# A minibinder against a Sphingomonas DUF2493 protein

The surface this binder covers is a mostly helical patch on a DUF2493 domain-containing protein from Sphingomonas. It mixes nonpolar side chains with histidines and a few charged groups.

Target sequence: MRVLVTGGRYFNLVDEVHRVLSRVHQKHGIEELGEGWATGADELCRLWALAHGIPVASYEANWKTFGGRAGIMRNASMLRAFKPDLAIAFPGGDGTRDMRYRLREARVPTMVGRFTDTSETALAWDLWRPGH

Starting minibinder, 80 residues: QIPKYKNKKNQRAAIKYVIIVLEHMLENGNYDKEIIAELAEIIAGIDAYLGEKIKRYSKNPTEKSVKELLKESKELLKKT

The two are predicted to dock like this:
């Protein structure tokens, strides 16, 4: 299964990253992980994948060339090139919301994590599927 | 089965992951035995002695034992 991850640059719930990726890997087998070379969710997922011997496809935004539009442009090209079977969206900002919208339009099943309280210490997961 | 690491870049990434997990546990005071046991398997493919030590410590983890594992993991990163 080709798994794309997205989430905030400051996302830091390491044990939640470990749990969700390990569960998906155990249940389906992760063949390759796609991520956007940002801090936070991207970095934690990249390190988890490398620690488990899983290939990583990294899609760095070109901030130098495209400035504030670089993240959105990277999201579009990443989704088109990686062709995920499943996505995992951790809590994040505008870039994460943009990717979630693109995943929905591309009809990619997506696990969406949301904080369960105001202290932001745990996640609940919802699965979005096309046609449901 | 955790595959053996064939290059230093992948070994370093795995050690960094272990360090980040242990640091997070110390910040939260929550020493999940099953997660620490999984970290032992990751490290055993790089350093069998440290991997076995992490496995032993996973049976009854404490702040002190996790601080020791973190220190030794950082030392492993430096020589990897």
């Amino acid at each position: 299964m080709r798994v794309l991850v997205t989430g905030g640059r400051y996302f830091n719930l390491v044990d939640e990253v470990h749990r969700v990726l390990s569960r998906v890997h155990q249940k389906h087998g992760i063949e390759e992980l796609g991520e956007g070379w940002a801090t936070g969710a991207d970095e934690l997922c990249r390190l988890w994948a490398l620690a488990h011997g899983i290939p990583v496809a990294s899609y760095e935004a070109n901030w130098k060339t495209f400035g504030g539009r670089a993240g959105i442009m990277r999201n579009a090209s990443m989704l088109r090139a990686f062709k995920p079977d499943l996505a995992i969206a951790f809590p994040g900002g505008d870039g994460t919301r943009d990717m979630r919208y693109r995943l929905r339009e591309a009809r990619v099943p997506t696990m969406v994590g949301r904080f369960t309280d105001t202290s932001e210490t745990a996640l609940a997961w919802d699965l979005w599927r096309p046609g449901h | 089965q955790i595959p053996k690491y064939k290059n230093k870049k992948n070994q370093r990434a795995a050690i960094k992951y272990v360090i980040i997990v242990l640091e997070h546990m110390l910040e939260n005071g929550n020493y999940d035995k099953e997660i620490i046991a999984e970290l032992a398997e990751i490290i055993a493919g790089i350093d069998a002695y440290l991997g076995e030590k992490i496995k032993r410590y996973s049976k009854n983890p404490t702040e002190k034992s996790v601080k020791e594992l973190l220190k030794e993991s950082k030392e492993l990163l430096k020589k990897t």

One helical stretch of the target supplies V14, D15, H18, R19 and S22, and another supplies L44, L47, W48, L50, A51 and H52. The binder meets them mainly with its first two helices.

Each round mutates the baseline, the best design so far, and is judged against it. All structures and outcomes here come from computation, with no assay behind them.

## The central contacts and their flanks

Does Y to Q at position 17 damage binding? It does; predicted binding suffers greatly. This tyrosine in the binder's first helix hydrogen bonds to target H18 and lies against H18, L47, W48 and A51. With glutamine, no reliable bound arrangement emerges, probably because it cannot cover the surface the ring does.

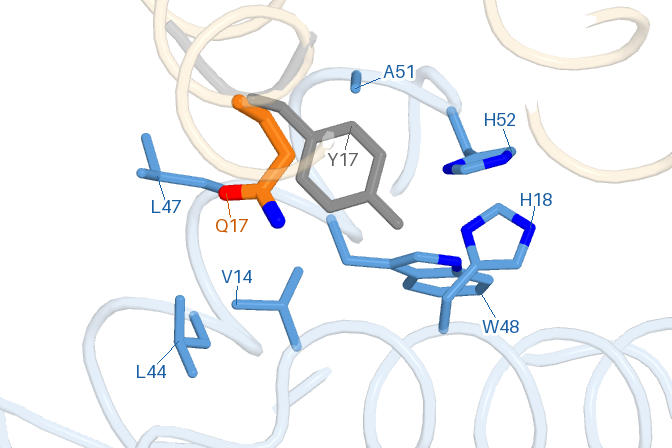
Y to Q at position 17, laid onto the baseline's pose, with the old side chain gray, the new one orange and target residues including H18, L47 and W48 blue. Dashes in these pictures mark polar contacts in a single prediction; the text counts only contacts that most of the models share.

Is it true that H to G at position 24 leaves binding about equal? No; the variant is predicted to bind far worse. The first-helix histidine touches target V14 and D15 and hydrogen bonds to D15. Glycine keeps no lasting contact, and its flexibility may also weaken the helix.

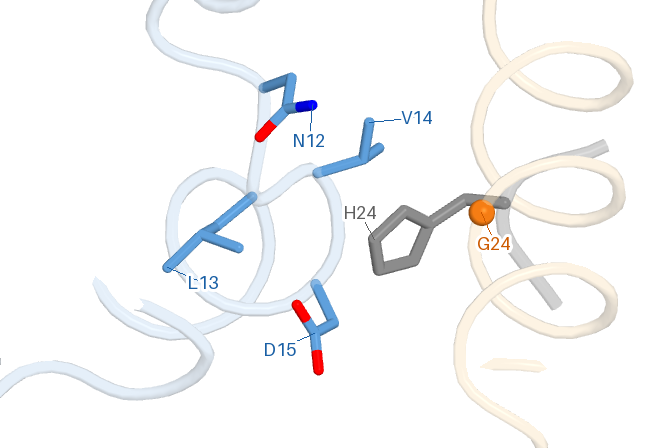
H to G at position 24, with target V14 and D15.

Is binding diminished by I to M at position 42? Yes, modelled binding is diminished. This second-helix side chain trades contact with target A51 for contact with H52. Flexible methionine may fit here less snugly than branched isoleucine.

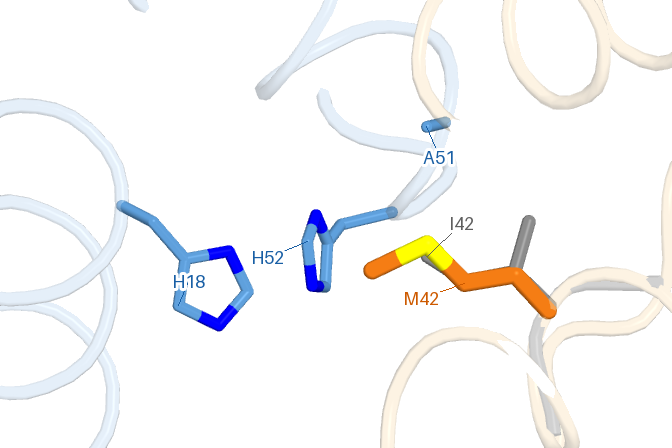
I to M at position 42, with target H18, A51 and H52.

What does A to F at position 14 mean for recognition of the target? Predicted recognition suffers severely. The first-helix alanine sits against target A51, whereas the variant cannot be placed with confidence. A gap suited to a methyl group probably cannot hold a ring.

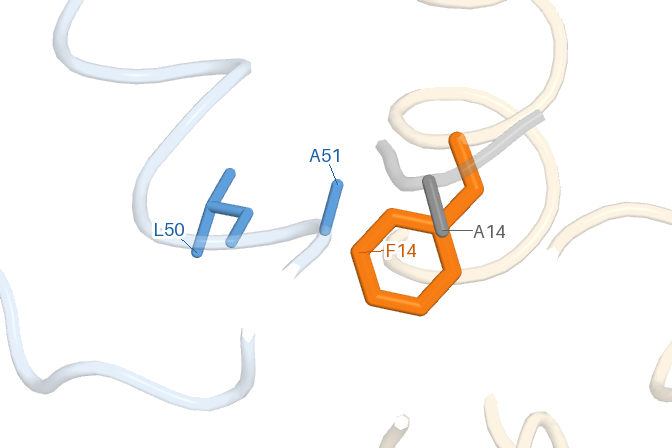
A to F at position 14, with target L50 and A51.

Where does I to E at position 20 land relative to the baseline? Far below it in the prediction. The first-helix isoleucine rests on target V14, and glutamate leaves the docking uncertain. Burying a charge against valine is likely costly.

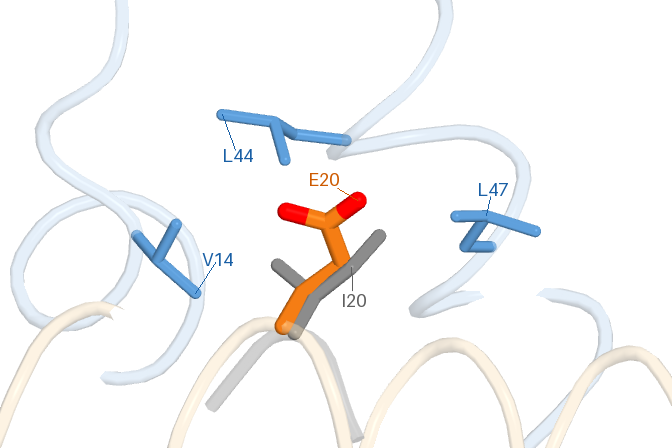
I to E at position 20, with target V14, L44 and L47.

How does H to L at position 24 alter recognition? Computed recognition worsens sharply. Histidine's contacts with target V14 and D15 give way to an ill-defined complex. Leucine suits helices, so the likelier problem is its shape or its inability to hydrogen bond to D15.

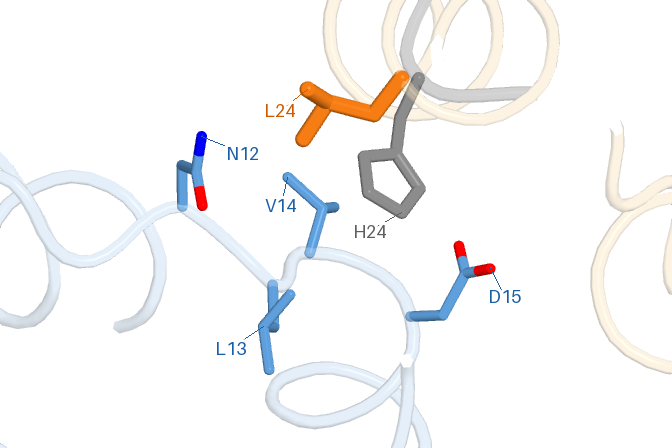
H to L at position 24, with target V14 and D15.

## The first helix beside target L50 and A51

Does A to Q at position 13 harm binding? It does, heavily so in the prediction. Both side chains lie against target L50, so the contacts do not explain the loss.

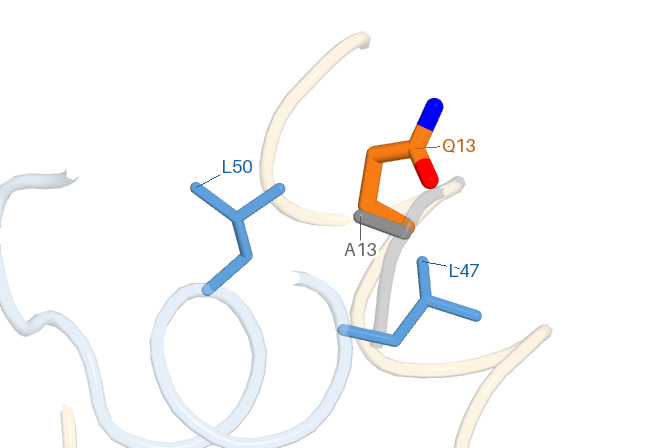
A to Q at position 13, with target L47 and L50.

N to E at position 10 leaves binding about the same: true or false? False; the variant is expected to bind worse. Asparagine only grazes target L50, and glutamate holds no consistent contact. So faint a contact offers little explanation.

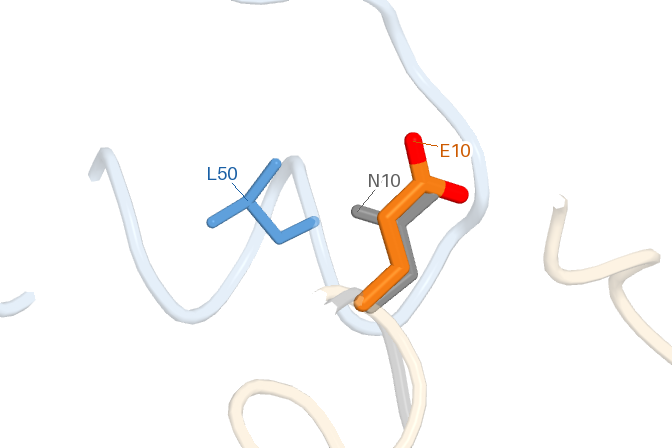
N to E at position 10, with target L50.

Is binding weakened by A to E at position 14? Yes, predicted binding is much weaker. Alanine's fit against target A51 is replaced by no dependable arrangement. As with phenylalanine, crowding is plausible, now with a charge to bury as well.

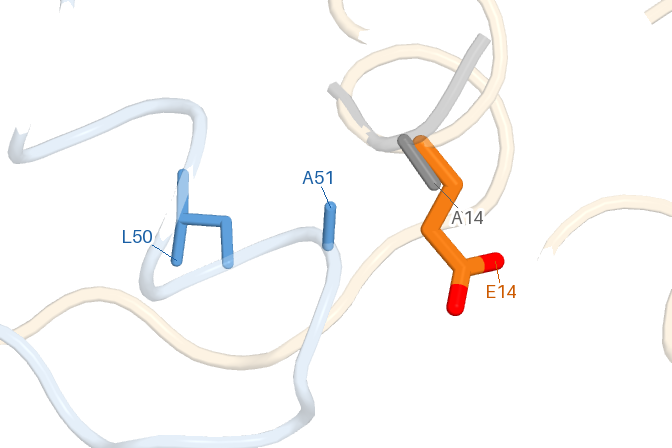
A to E at position 14, with target L50 and A51.

What effect does Y to V at position 17 have on recognition? Modelled recognition suffers greatly. The binder has no convincing placement once the ring spanning target H18, L47, W48 and A51 is gone. Neither polar glutamine nor nonpolar valine substitutes, suggesting a need for the ring, its hydroxyl or both.

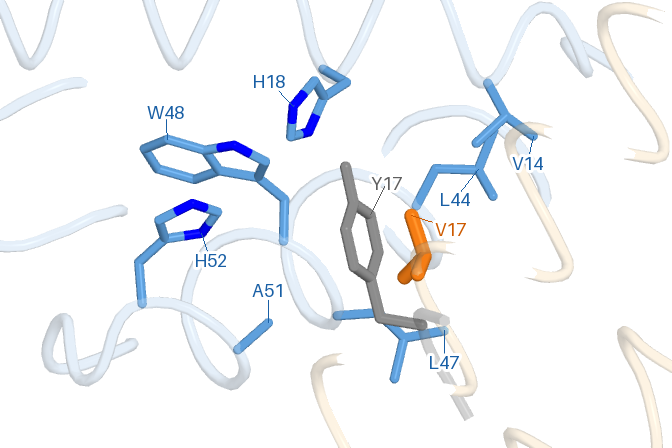
Y to V at position 17, with target H18, L47, W48 and A51.

## The second helix and the edge at target D15

Where does E to V at position 38 stand against the baseline? Far below it, by computation. This second-helix glutamate touches target H18 and hydrogen bonds to it. Valine yields no trustworthy complex, perhaps because its side chain has nothing polar to offer the histidine.

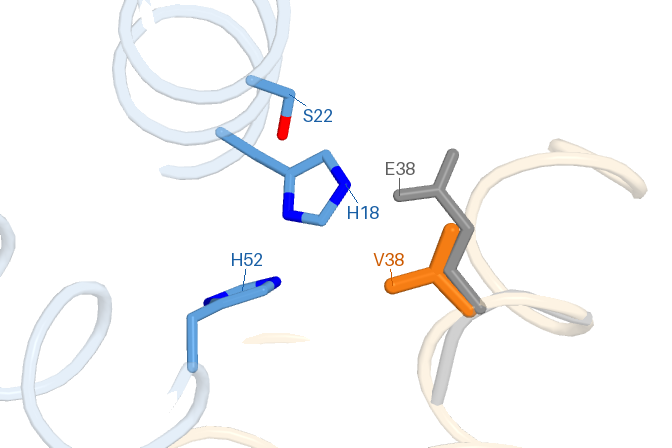
E to V at position 38, laid onto the baseline's pose, with target H18, S22 and H52.

How does I to A at position 35 change recognition? Predicted recognition becomes much worse. The second-helix isoleucine leans on target H18, and with alanine the binder's placement is unresolved. A methyl group is probably too short to give the same cover.

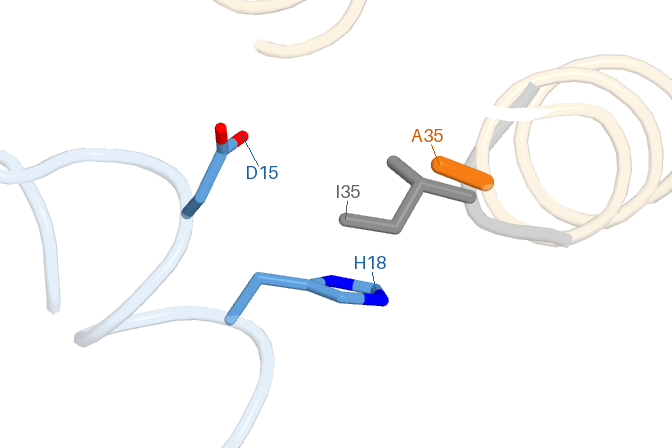
I to A at position 35, with target D15 and H18.

Does E to L at position 41 damage binding? It doesn't; predicted binding improves greatly. Neither residue keeps in regular contact with the target, so contacts do not explain the gain. Leucine might stabilise the second helix or remove an unfavorable charge. The mutation is carried forward into the baseline.

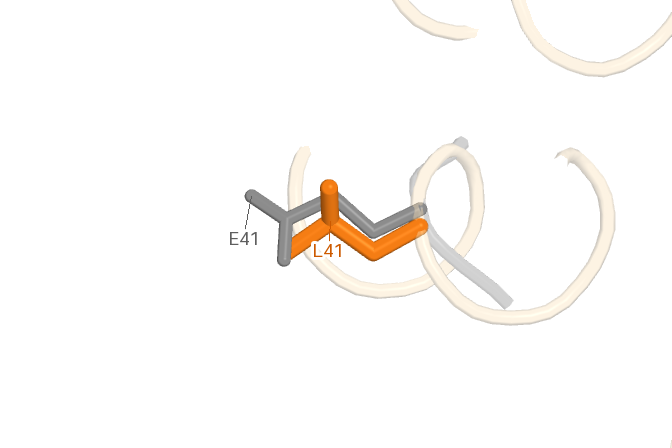
E to L at position 41, with no target residue near enough to draw.

Is it true that H to Y at position 24 binds about as well as this baseline? No; the variant is predicted to bind better. In the current baseline, histidine touches target V14 and D15 without its earlier hydrogen bond. Tyrosine keeps both contacts, bonds to D15 and reaches L13, while binder E38 gains a hydrogen bond to target S22. Taken with glycine and leucine, this suggests a preference for a ring with a hydrogen bond donor. Y24 joins L41 in the baseline.

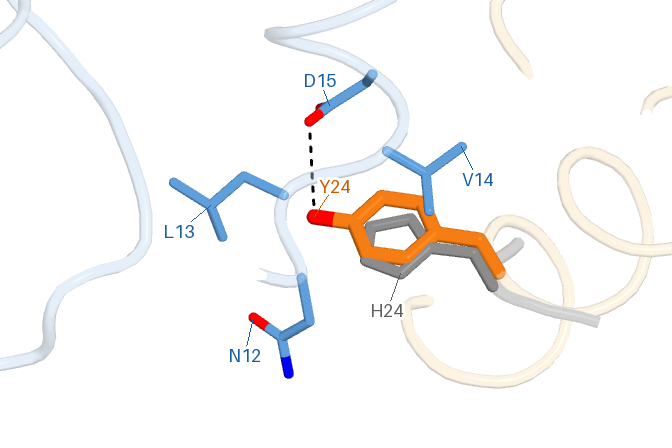
H to Y at position 24, with target L13, V14 and D15.

## Around target H18, A51 and H52

Is binding diminished by E to I at position 38? Yes, modelled binding drops steeply. Glutamate now hydrogen bonds to target H18 and S22. Isoleucine, like valine, gives no reliable docking, consistent with a need for those polar interactions.

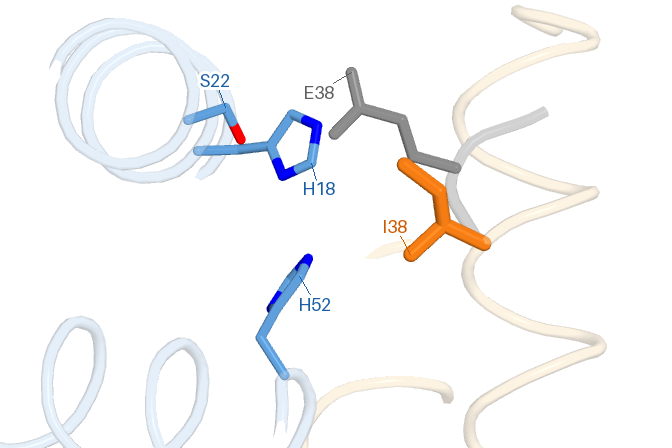
E to I at position 38, with target H18, S22 and H52.

What does E to H at position 38 do for recognition? Predicted recognition suffers badly. Histidine still touches target H18, but exchanges the hydrogen bonds to H18 and S22 for packing and a hydrogen bond with H52. Polarity alone seems insufficient, and an acidic group facing H18 may be what matters.

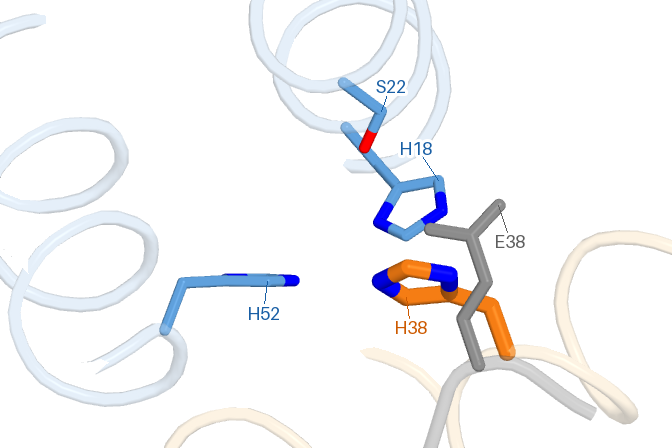
E to H at position 38, with target H18, S22 and H52.

Where does I to L at position 42 land relative to the baseline? Below it in the prediction. Both isomers touch target A51 and H52, but other contacts disappear: binder P3 against target H52, binder Y5's packing against target A51, and binder E38's bond to target S22. Together with methionine, this suggests that isoleucine's particular shape helps seat the binder.

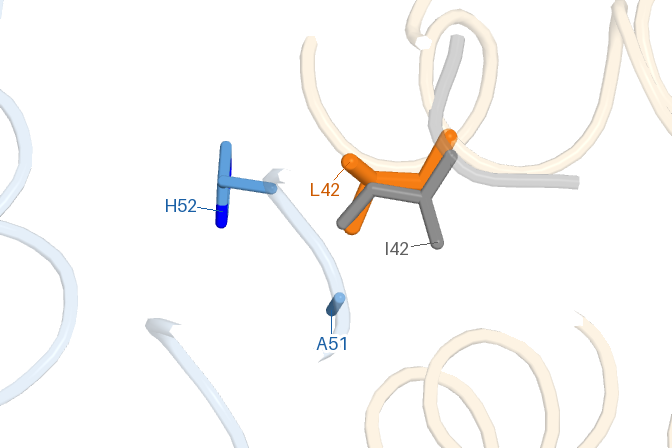
I to L at position 42, with target A51 and H52.

How does A to P at position 14 alter recognition? Computed recognition worsens. Proline keeps alanine's contact with target A51, but the binder shifts. Its Y5 and N7 form backbone hydrogen bonds with target S58 and V56 respectively, and its K6 forms a salt bridge with target E32. Meanwhile, binder P3 leaves target H52, and Y5 loses both its packing and its hydrogen bond with target A51. Compact proline may fit more easily than phenylalanine or glutamate yet distort the helix, at a cost the new bonds apparently do not repay.

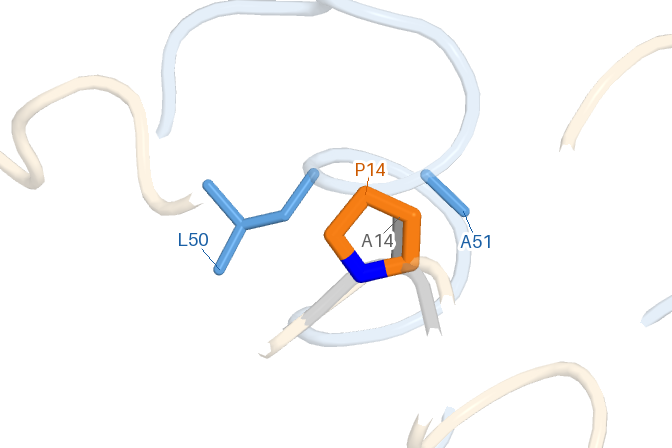
A to P at position 14, with target L50 and A51.

Does E to D at position 38 damage binding? It doesn't; predicted binding improves. Aspartate keeps the contact and hydrogen bond with target H18 and gives up the bond to S22, so no added contact at this position explains the gain. The shorter side chain may present the same acidic group with less flexibility. D38 is kept.

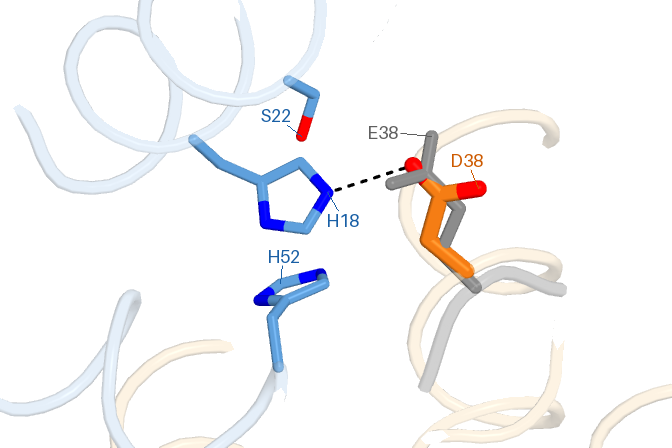
E to D at position 38, with target H18, S22 and H52.

## The whole interface

The best design overall combines H to Y at position 24, E to D at position 38 and E to L at position 41. It is predicted to bind far better than the start, with a confidently modelled interface.

Final sequence: QIPKYKNKKNQRAAIKYVIIVLEYMLENGNYDKEIIADLALIIAGIDAYLGEKIKRYSKNPTEKSVKELLKESKELLKKT

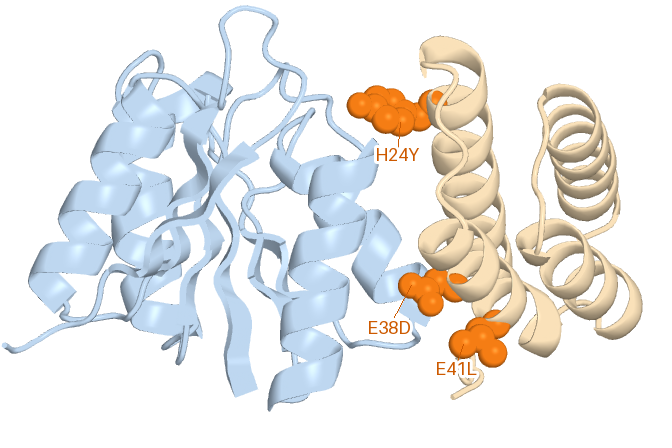
The final complex, with the target pale blue, the binder pale orange and side chains that differ from the start as orange spheres.

The predictions favor a binder that surrounds target H18. Binder Y17 offers it a hydrogen bond while also covering L47, W48 and A51. Position 38 supplies an acid, preferably aspartate, and I35 adds nonpolar bulk, reaching target D15 and R19 too in the final design.

On one flank, the favored binder sets nonpolar I20 and V21 against target V14, with a hydrogen bonding ring at position 24, preferably tyrosine, facing target D15. On the other, it keeps small alanines at positions 13 and 14 against target L50 and A51, and isoleucine at position 42 against A51 and H52. Leucine is preferred to glutamate at position 41 despite lacking a lasting contact. Binder P3 and Y5 add loop contacts, and D32 forms a salt bridge with target R19, though no round tests these residues or V21.

The predictions argue against shrinking binder positions 17, 24 or 35, enlarging 13 or 14, placing glutamate at 10 or 20, removing the acid at 38, or treating leucine and methionine as equivalents of isoleucine at 42.